Student: What surface does this minibinder cover on its target, the DNA repair protein RecO from Candidatus Gottesmanbacteria?

Target sequence: MRIKDVIRKAYKTEGIVIRRRNLGEADKLITLLSRDYGKITLLAKGIRRISSKKAPHLELFNLVEVYLIRSRSFNIITEAEAICSFPRLRKNLDLLAYSYKLLEEVDTLLPEDEPYPSVFSALYHLLFDLNQTYKPNLPMLVNNFTLQLMWELGYLPKGKTLKFDEINTLLEDIVEKRFKSDKLLTKLLK

Starting binder: MNFDDEDGLSSEEQIREFLKLLQELADDGIPDDILDRLLDIFLKMSPKERNRAISRMIFGDSDDQ

Here is the predicted structure of the unmutated complex.
């Protein structure tokens, strides 16, 4: 990669870390739901080294600001700064499991590189609420988010509601598999 | 000192059982990011809370099944 190509293609964005996968010995692929560019997958070089300054910022669930350079394969994260870490989501088994369900749904259903600003906003606000609120209606809040996904993606007419079991059946029919987060919830919460 | 540990599973036994359950979740495809957080939460629980968590994960909702 030539240096002048890097300079011309540098930019920044904000996004929620929705998936991370190991790549080789020292790197990860980071999938963000970005505010402006939809679901994007990015290369974080050296993030698995103990000395990595980026690693604490690129944890799952974090709202992050990232600086990117375009590349022929994955765009590369050059700098990262966590804006909000939602620490309560990581302190309680059921909050963690429901938050993972939100991320798995977004990651599974949204196409790459297509902006969905309403989904970004809904995910951010729900993670923020989960981080601050006891969960008197946690399953209902998650269900409402799932319905909004289905509306935004065109799987249901806007405003149409379904019972929780009907939504899960529809999701599993669309993706032809059971969600991993639902398996986790079954083991942790009952 | 650790009366709850002596009433049932020791801390080592609780951790061993929870790691087995985490391995089952890993086999189901649950990512390491989630598994690492589950372990961290478990390690901060009291022995009584740990026993409850292990029981739920082994039996699930057996009364409903």
């Amino acid at each position: 990669m030539r240096i002048k190509d890097v300079i011309r293609k540098a930019y920044k964005t904000e996004g929620i870390v929705i998936r991370r996968r190991n790549l080789g010995e020292a790197d990860k692929l980071i999938t963000l739901l970005s505010r402006d560019y939809g679901k994007i997958t990015l290369l974080a070089k050296g993030i698995r080294r103990i000395s990595s300054k980026k690693a604490p910022h690129l944890e799952l669930f974090n709202l992050v600001e990232v600086y990117l350079i375009r590349s022929r394969s994955f765009n590369i994260i050059t700098e990262a700064e966590a804006i909000c870490s939602f620490p309560r989501l990581r302190k309680n088994l059921d909050l963690l499991a429901y938050s993972y369900k939100l991320l798995e749904e977004v990651d599974t259903l949204l196409p790459e590189d297509e902006p969905y600003p309403s989904v970004f906003s809904a995910l951010y606000h729900l993670l923020f609420d989960l981080n601050q609120t006891y969960k008197p209606n946690l399953p209902m809040l998650v269900n409402n988010f799932t319905l909004q996904l289905m509306w935004e993606l065109g799987y249901l007419p806007k405003g149409k509601t379904l019972k929780f079991d009907e939504i899960n059946t529809l999701l599993e029919d669309i993706v032809e598999k059971r969600f991993k987060s639902d398996k986790l919830l079954t083991k942790l919460l009952k | 000192m650790n009366f709850d540990d002596e009433d049932g599973l020791s801390s080592e036994e609780q951790i061993r059982e929870f790691l087995k359950l985490l391995q089952e979740l890993a086999d189901d495809g649950i990512p390491d990011d989630i598994l690492d957080r589950l372990l961290d939460i478990f390690l901060k629980m009291s022995p009584k809370e740990r026993n409850r968590a292990i029981s739920r994960m082994i039996f699930g909702d057996s009364d409903d099944q």

Tutor: A mostly helical one, where the target's hydrophobic L60, F61, L93, L96, Y100, L184 and L188 lie among basic residues such as R20, R90, K180 and K187. Every structure and change in binding we discuss is computed rather than measured.

Student: Call the best design so far the parent. The binder's I54, in helix 3, has no lasting contact with the target. What does I54L do?

Tutor: It ranks better and becomes the parent. L54 has no lasting contact either, so the contacts don't explain the gain.

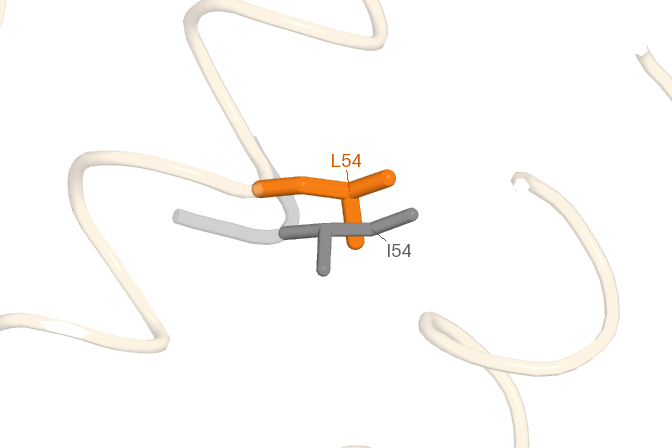
The I54L site, old side chain gray and new one orange, with no target residue (blue in other close-ups) near enough to draw. In every panel, a dashed line is a polar contact in that particular model; the text goes by what most predictions agree on, which may be fewer bonds.

Student: The binder's I30, in a loop, rests against the target's K180. What about I30Q?

Tutor: Predicted binding is greatly reduced, and the binder can't be placed with confidence. Isoleucine may cover the hydrocarbon stem of that lysine in a way polar glutamine cannot.

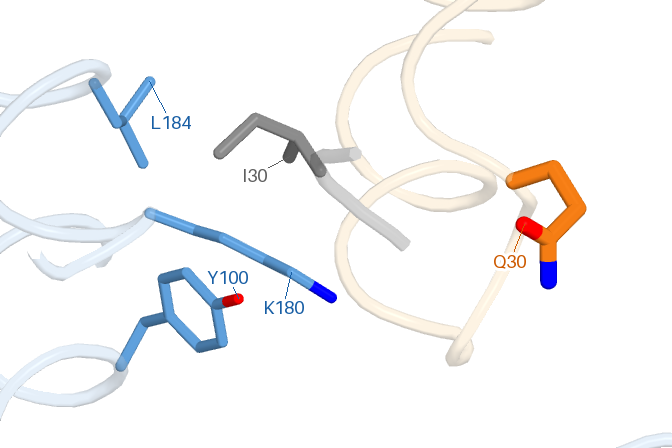
I30Q laid onto the parent's pose, with target Y100, K180 and L184.

Student: And N2T, at a binder loop position that doesn't steadily touch the target?

Tutor: It is predicted to be neutral, so the parent stays. T2 finds no regular partner either, which probably accounts for that.

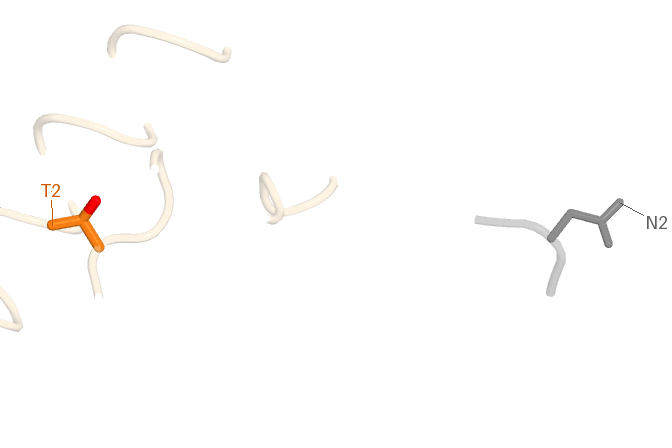
N2T, with the parent laid onto the new pose and no target residue nearby.

Student: In helix 2, the binder's L38 lies against the target's L96. How does L38M fare?

Tutor: Predicted binding is improved, and the substitution is carried forward. M38 contacts the target's L93 and L184 instead. Methionine is longer and more flexible than leucine, which may let it bridge these two hydrophobic side chains.

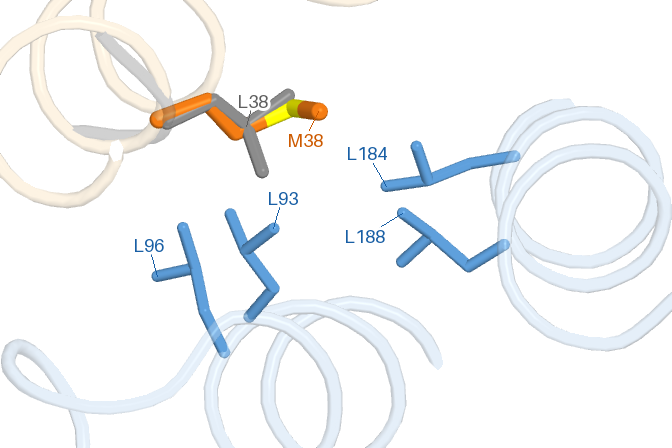
L38M among target L93, L96, L184 and L188.

Student: Next door, the binder's R37 forms a salt bridge with the target's E59 and leans on its R90 and L96, close to the positive charge of R90. What happens with R37L?

Tutor: That design ranks better and is the new parent. L37 still lies against R90 and L96, though the salt bridge goes, as does the contact of the binder's D33 with the target's L60. Keeping the packing while removing the repulsion seems to outweigh those losses.

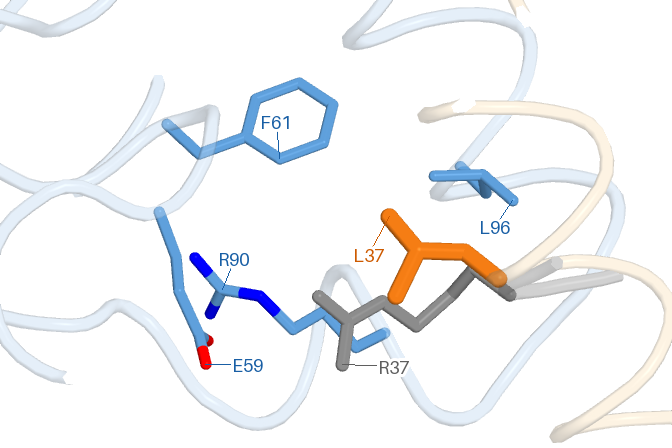
R37L with target E59, F61, R90 and L96.

Student: The binder's I34, also in helix 2, nestles among the target's L60, F61, L96 and Y100. What about I34T?

Tutor: It ranks far worse. T34 only grazes the target's L60, L96, Y100 and L184. Threonine is branched like isoleucine but smaller and polar, so it probably leaves this hydrophobic pocket underfilled.

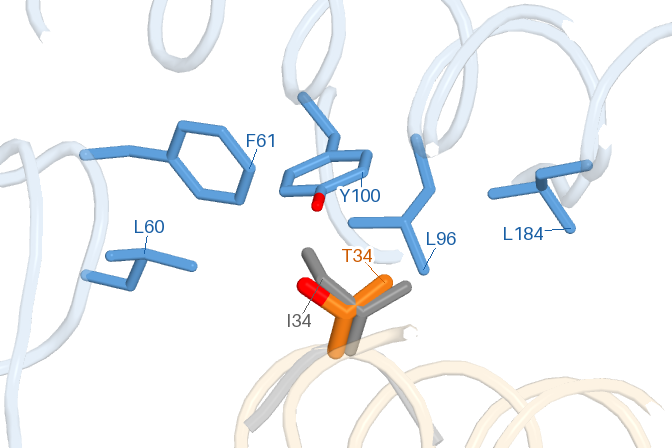
I34T with target L60, F61, L96, Y100 and L184.

Student: In helix 1, the binder's L25 meets the target's L184 and K187. What does L25F do?

Tutor: Predicted binding is essentially unchanged, and leucine stays. F25 has the same partners, while the binder's I30 gains contact with the target's Y100. There appears to be room for a ring, but little reward for one.

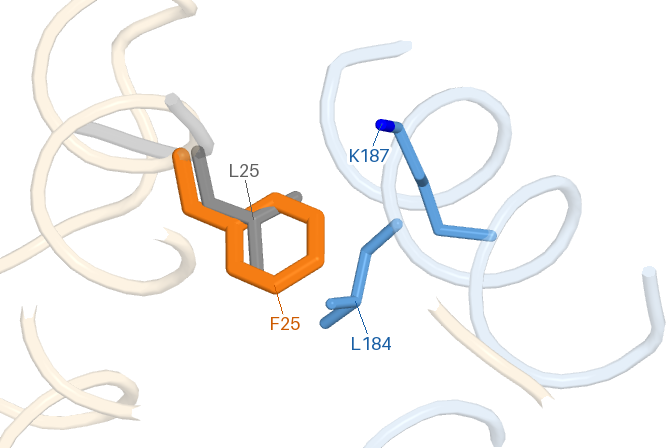
L25F beside target L184 and K187.

Student: The binder's A53, in helix 3, just brushes the target's L93. How does A53P compare?

Tutor: It is predicted to be deleterious and is dropped. P53 has no stable contact, and the binder shifts. Its L21 now touches the target's K187, its D28 forms a salt bridge with that lysine, and its G29 backbone hydrogen-bonds to the target's K180. But the binder's R56 loses a salt bridge to the target's D94 and a hydrogen bond to the backbone of the target's L188, which the binder's M57 also leaves. Proline lacks the amide hydrogen a helix relies on, so it likely distorts helix 3.

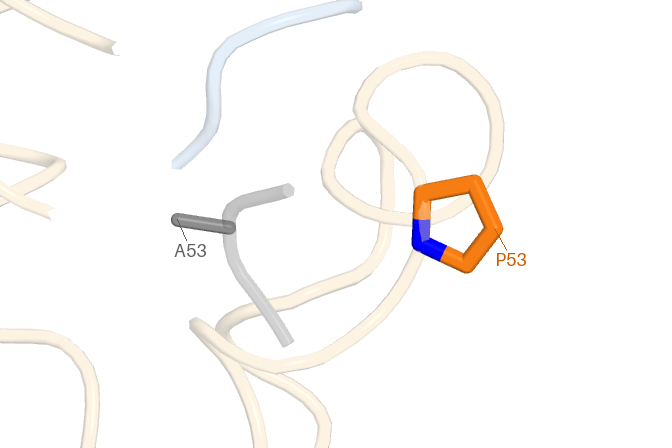
A53P, with the parent laid onto the new pose and no target residue close enough to draw.

Student: What about L21F? The binder's L21, in helix 1, makes only glancing contact with the target's K187.

Tutor: It ranks about level with the parent and isn't kept. F21 settles against the target's K187 and L188, and the salt bridge to K187 passes from the binder's E24 to its D28. The added contact brings no evident gain, for reasons that aren't clear.

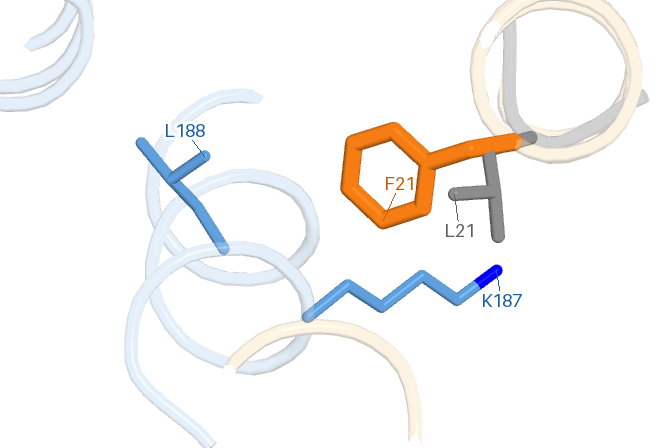
L21F beside target K187 and L188.

Student: The binder's I41, in helix 2, lies across the target's R90, K91, N92, L93 and L96. What comes of I41L?

Tutor: Predicted binding is reduced, so isoleucine remains. L41 keeps K91, N92 and L93 but misses R90 and L96, and the binder's I34 loses L96 as well. The two side chains are the same size, which suggests that the position of the branch matters here.

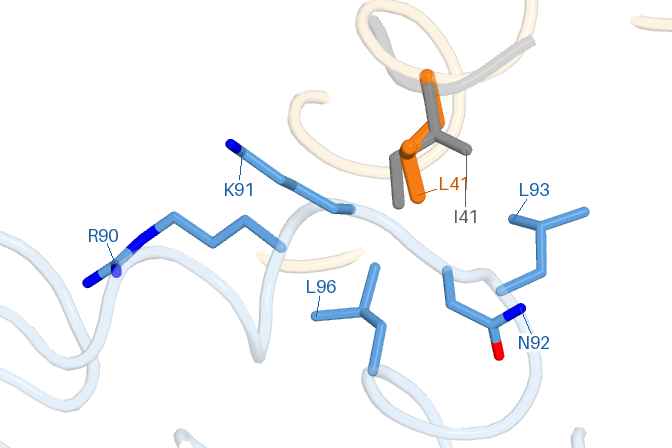
I41L with target R90, K91, N92, L93 and L96.

Student: And I34K, replacing the binder isoleucine that touches the target's L60, F61, L96 and Y100?

Tutor: That is predicted to be strongly deleterious, and no reliable pose emerges. Lysine would bring a charge into a hydrophobic pocket, where shedding water is probably too costly.

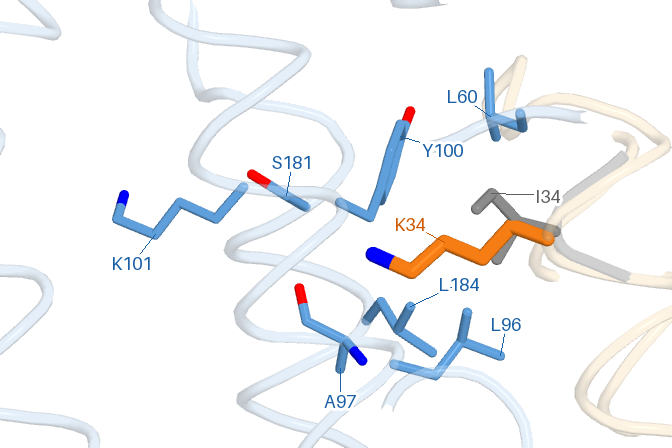
I34K laid onto the parent's pose, with target residues including L60, L96, Y100 and L184.

Student: The binder's S62, in a loop, skims the target's K190. What does S62G do?

Tutor: Predicted binding is about the same, and the parent stands. G62 has no persistent contact, so the serine's light touch presumably contributes little.

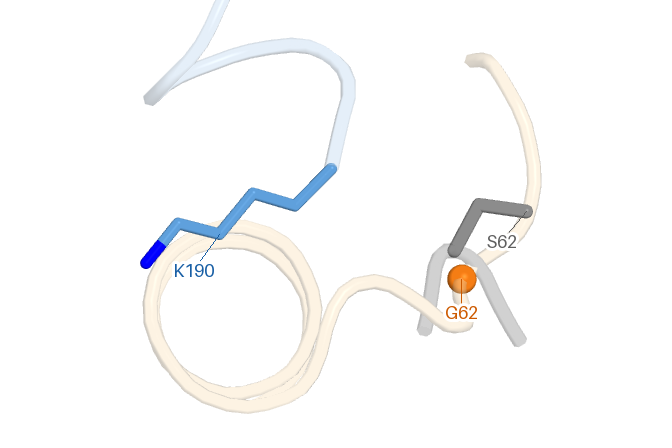
S62G near target K190.

Student: How about L25M, where the binder's leucine sits against the target's L184 and K187?

Tutor: This substitution is predicted to be neutral and isn't adopted. M25 reaches both residues, as phenylalanine does, so the exact shape seems unimportant.

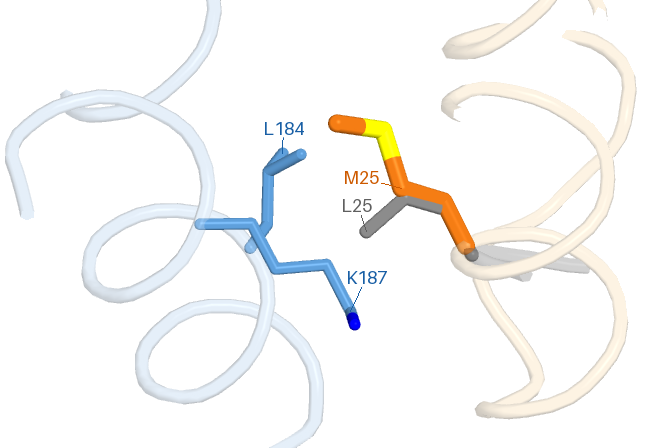
L25M beside target L184 and K187.

Student: What if I34R replaces the binder's isoleucine amid the target's L60, F61, L96 and Y100?

Tutor: The design ranks far worse, with no trustworthy placement on the target. Arginine is long and charged. Taken with threonine and lysine, it suggests that the pocket rejects polar side chains whether small or large.

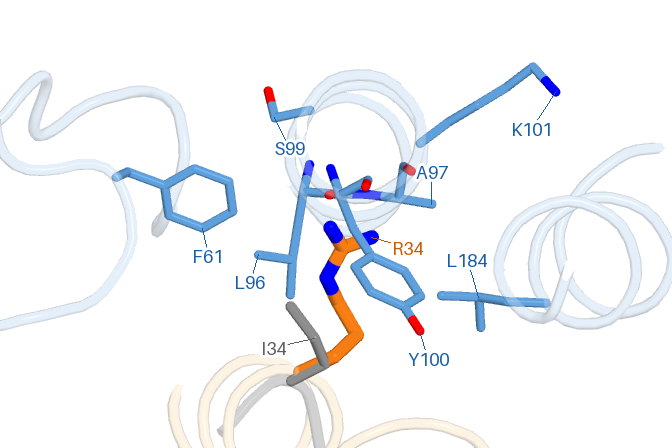
I34R laid onto the parent's pose, with target residues including F61, L96, Y100 and L184.

Student: And L25V, shortening the binder side chain that contacts the target's L184 and K187?

Tutor: The ranking hardly moves, so the parent is retained. V25 still touches both. The binder's D28 gains a salt bridge with K187, and its I30 gains contact with L184. Position 25 appears to accept hydrophobic side chains of quite different sizes.

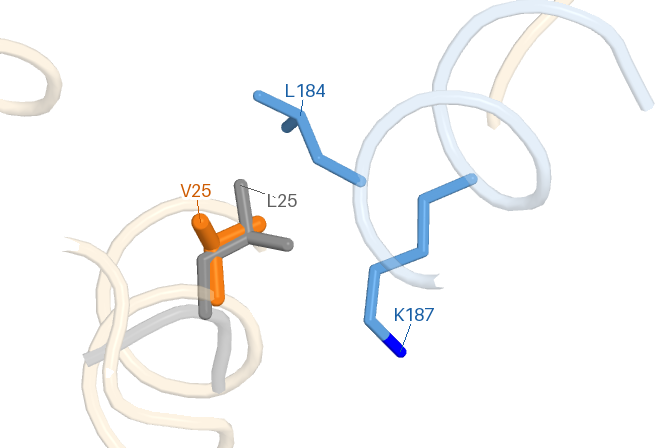
L25V beside target L184 and K187.

Student: Which design is best overall?

Tutor: The one carrying I54L, L38M and R37L. It ranks far better than the start, and its interface is predicted with confidence.

Its sequence: MNFDDEDGLSSEEQIREFLKLLQELADDGIPDDILDLMLDIFLKMSPKERNRALSRMIFGDSDDQ

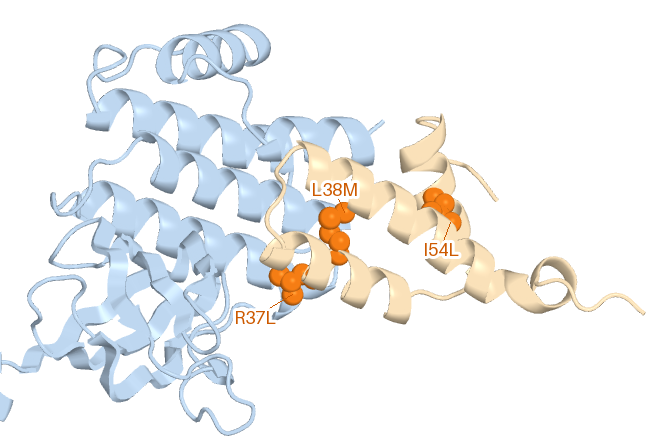
The final complex, target pale blue and binder pale orange, with the side chains changed by R37L, L38M and I54L as orange spheres.

Student: So what does this target want from a binder?

Tutor: The predictions favor a hydrophobic face on helix 2. That means isoleucine at 34 for the target's L60, F61, L96 and Y100, leucine at 37 against its R90 and L96, methionine at 38 reaching its L93 and L184, and isoleucine at 41 along its R90 to L93 and L96. They also favor keeping isoleucine at 30 against the target's K180. Leucine is preferred at 54 without an evident contact, while leucine, phenylalanine, methionine and valine serve about equally at 25.

Around that core, the modelled salt bridges join the binder's E24, D33 and R56 to the target's K187, R20 and D94 respectively, though no substitution tests them directly. The predictions argue against polar or charged residues at 34, glutamine at 30, arginine at 37 beside the target's R90, proline at 53 in helix 3, and even the conservative change to leucine at 41.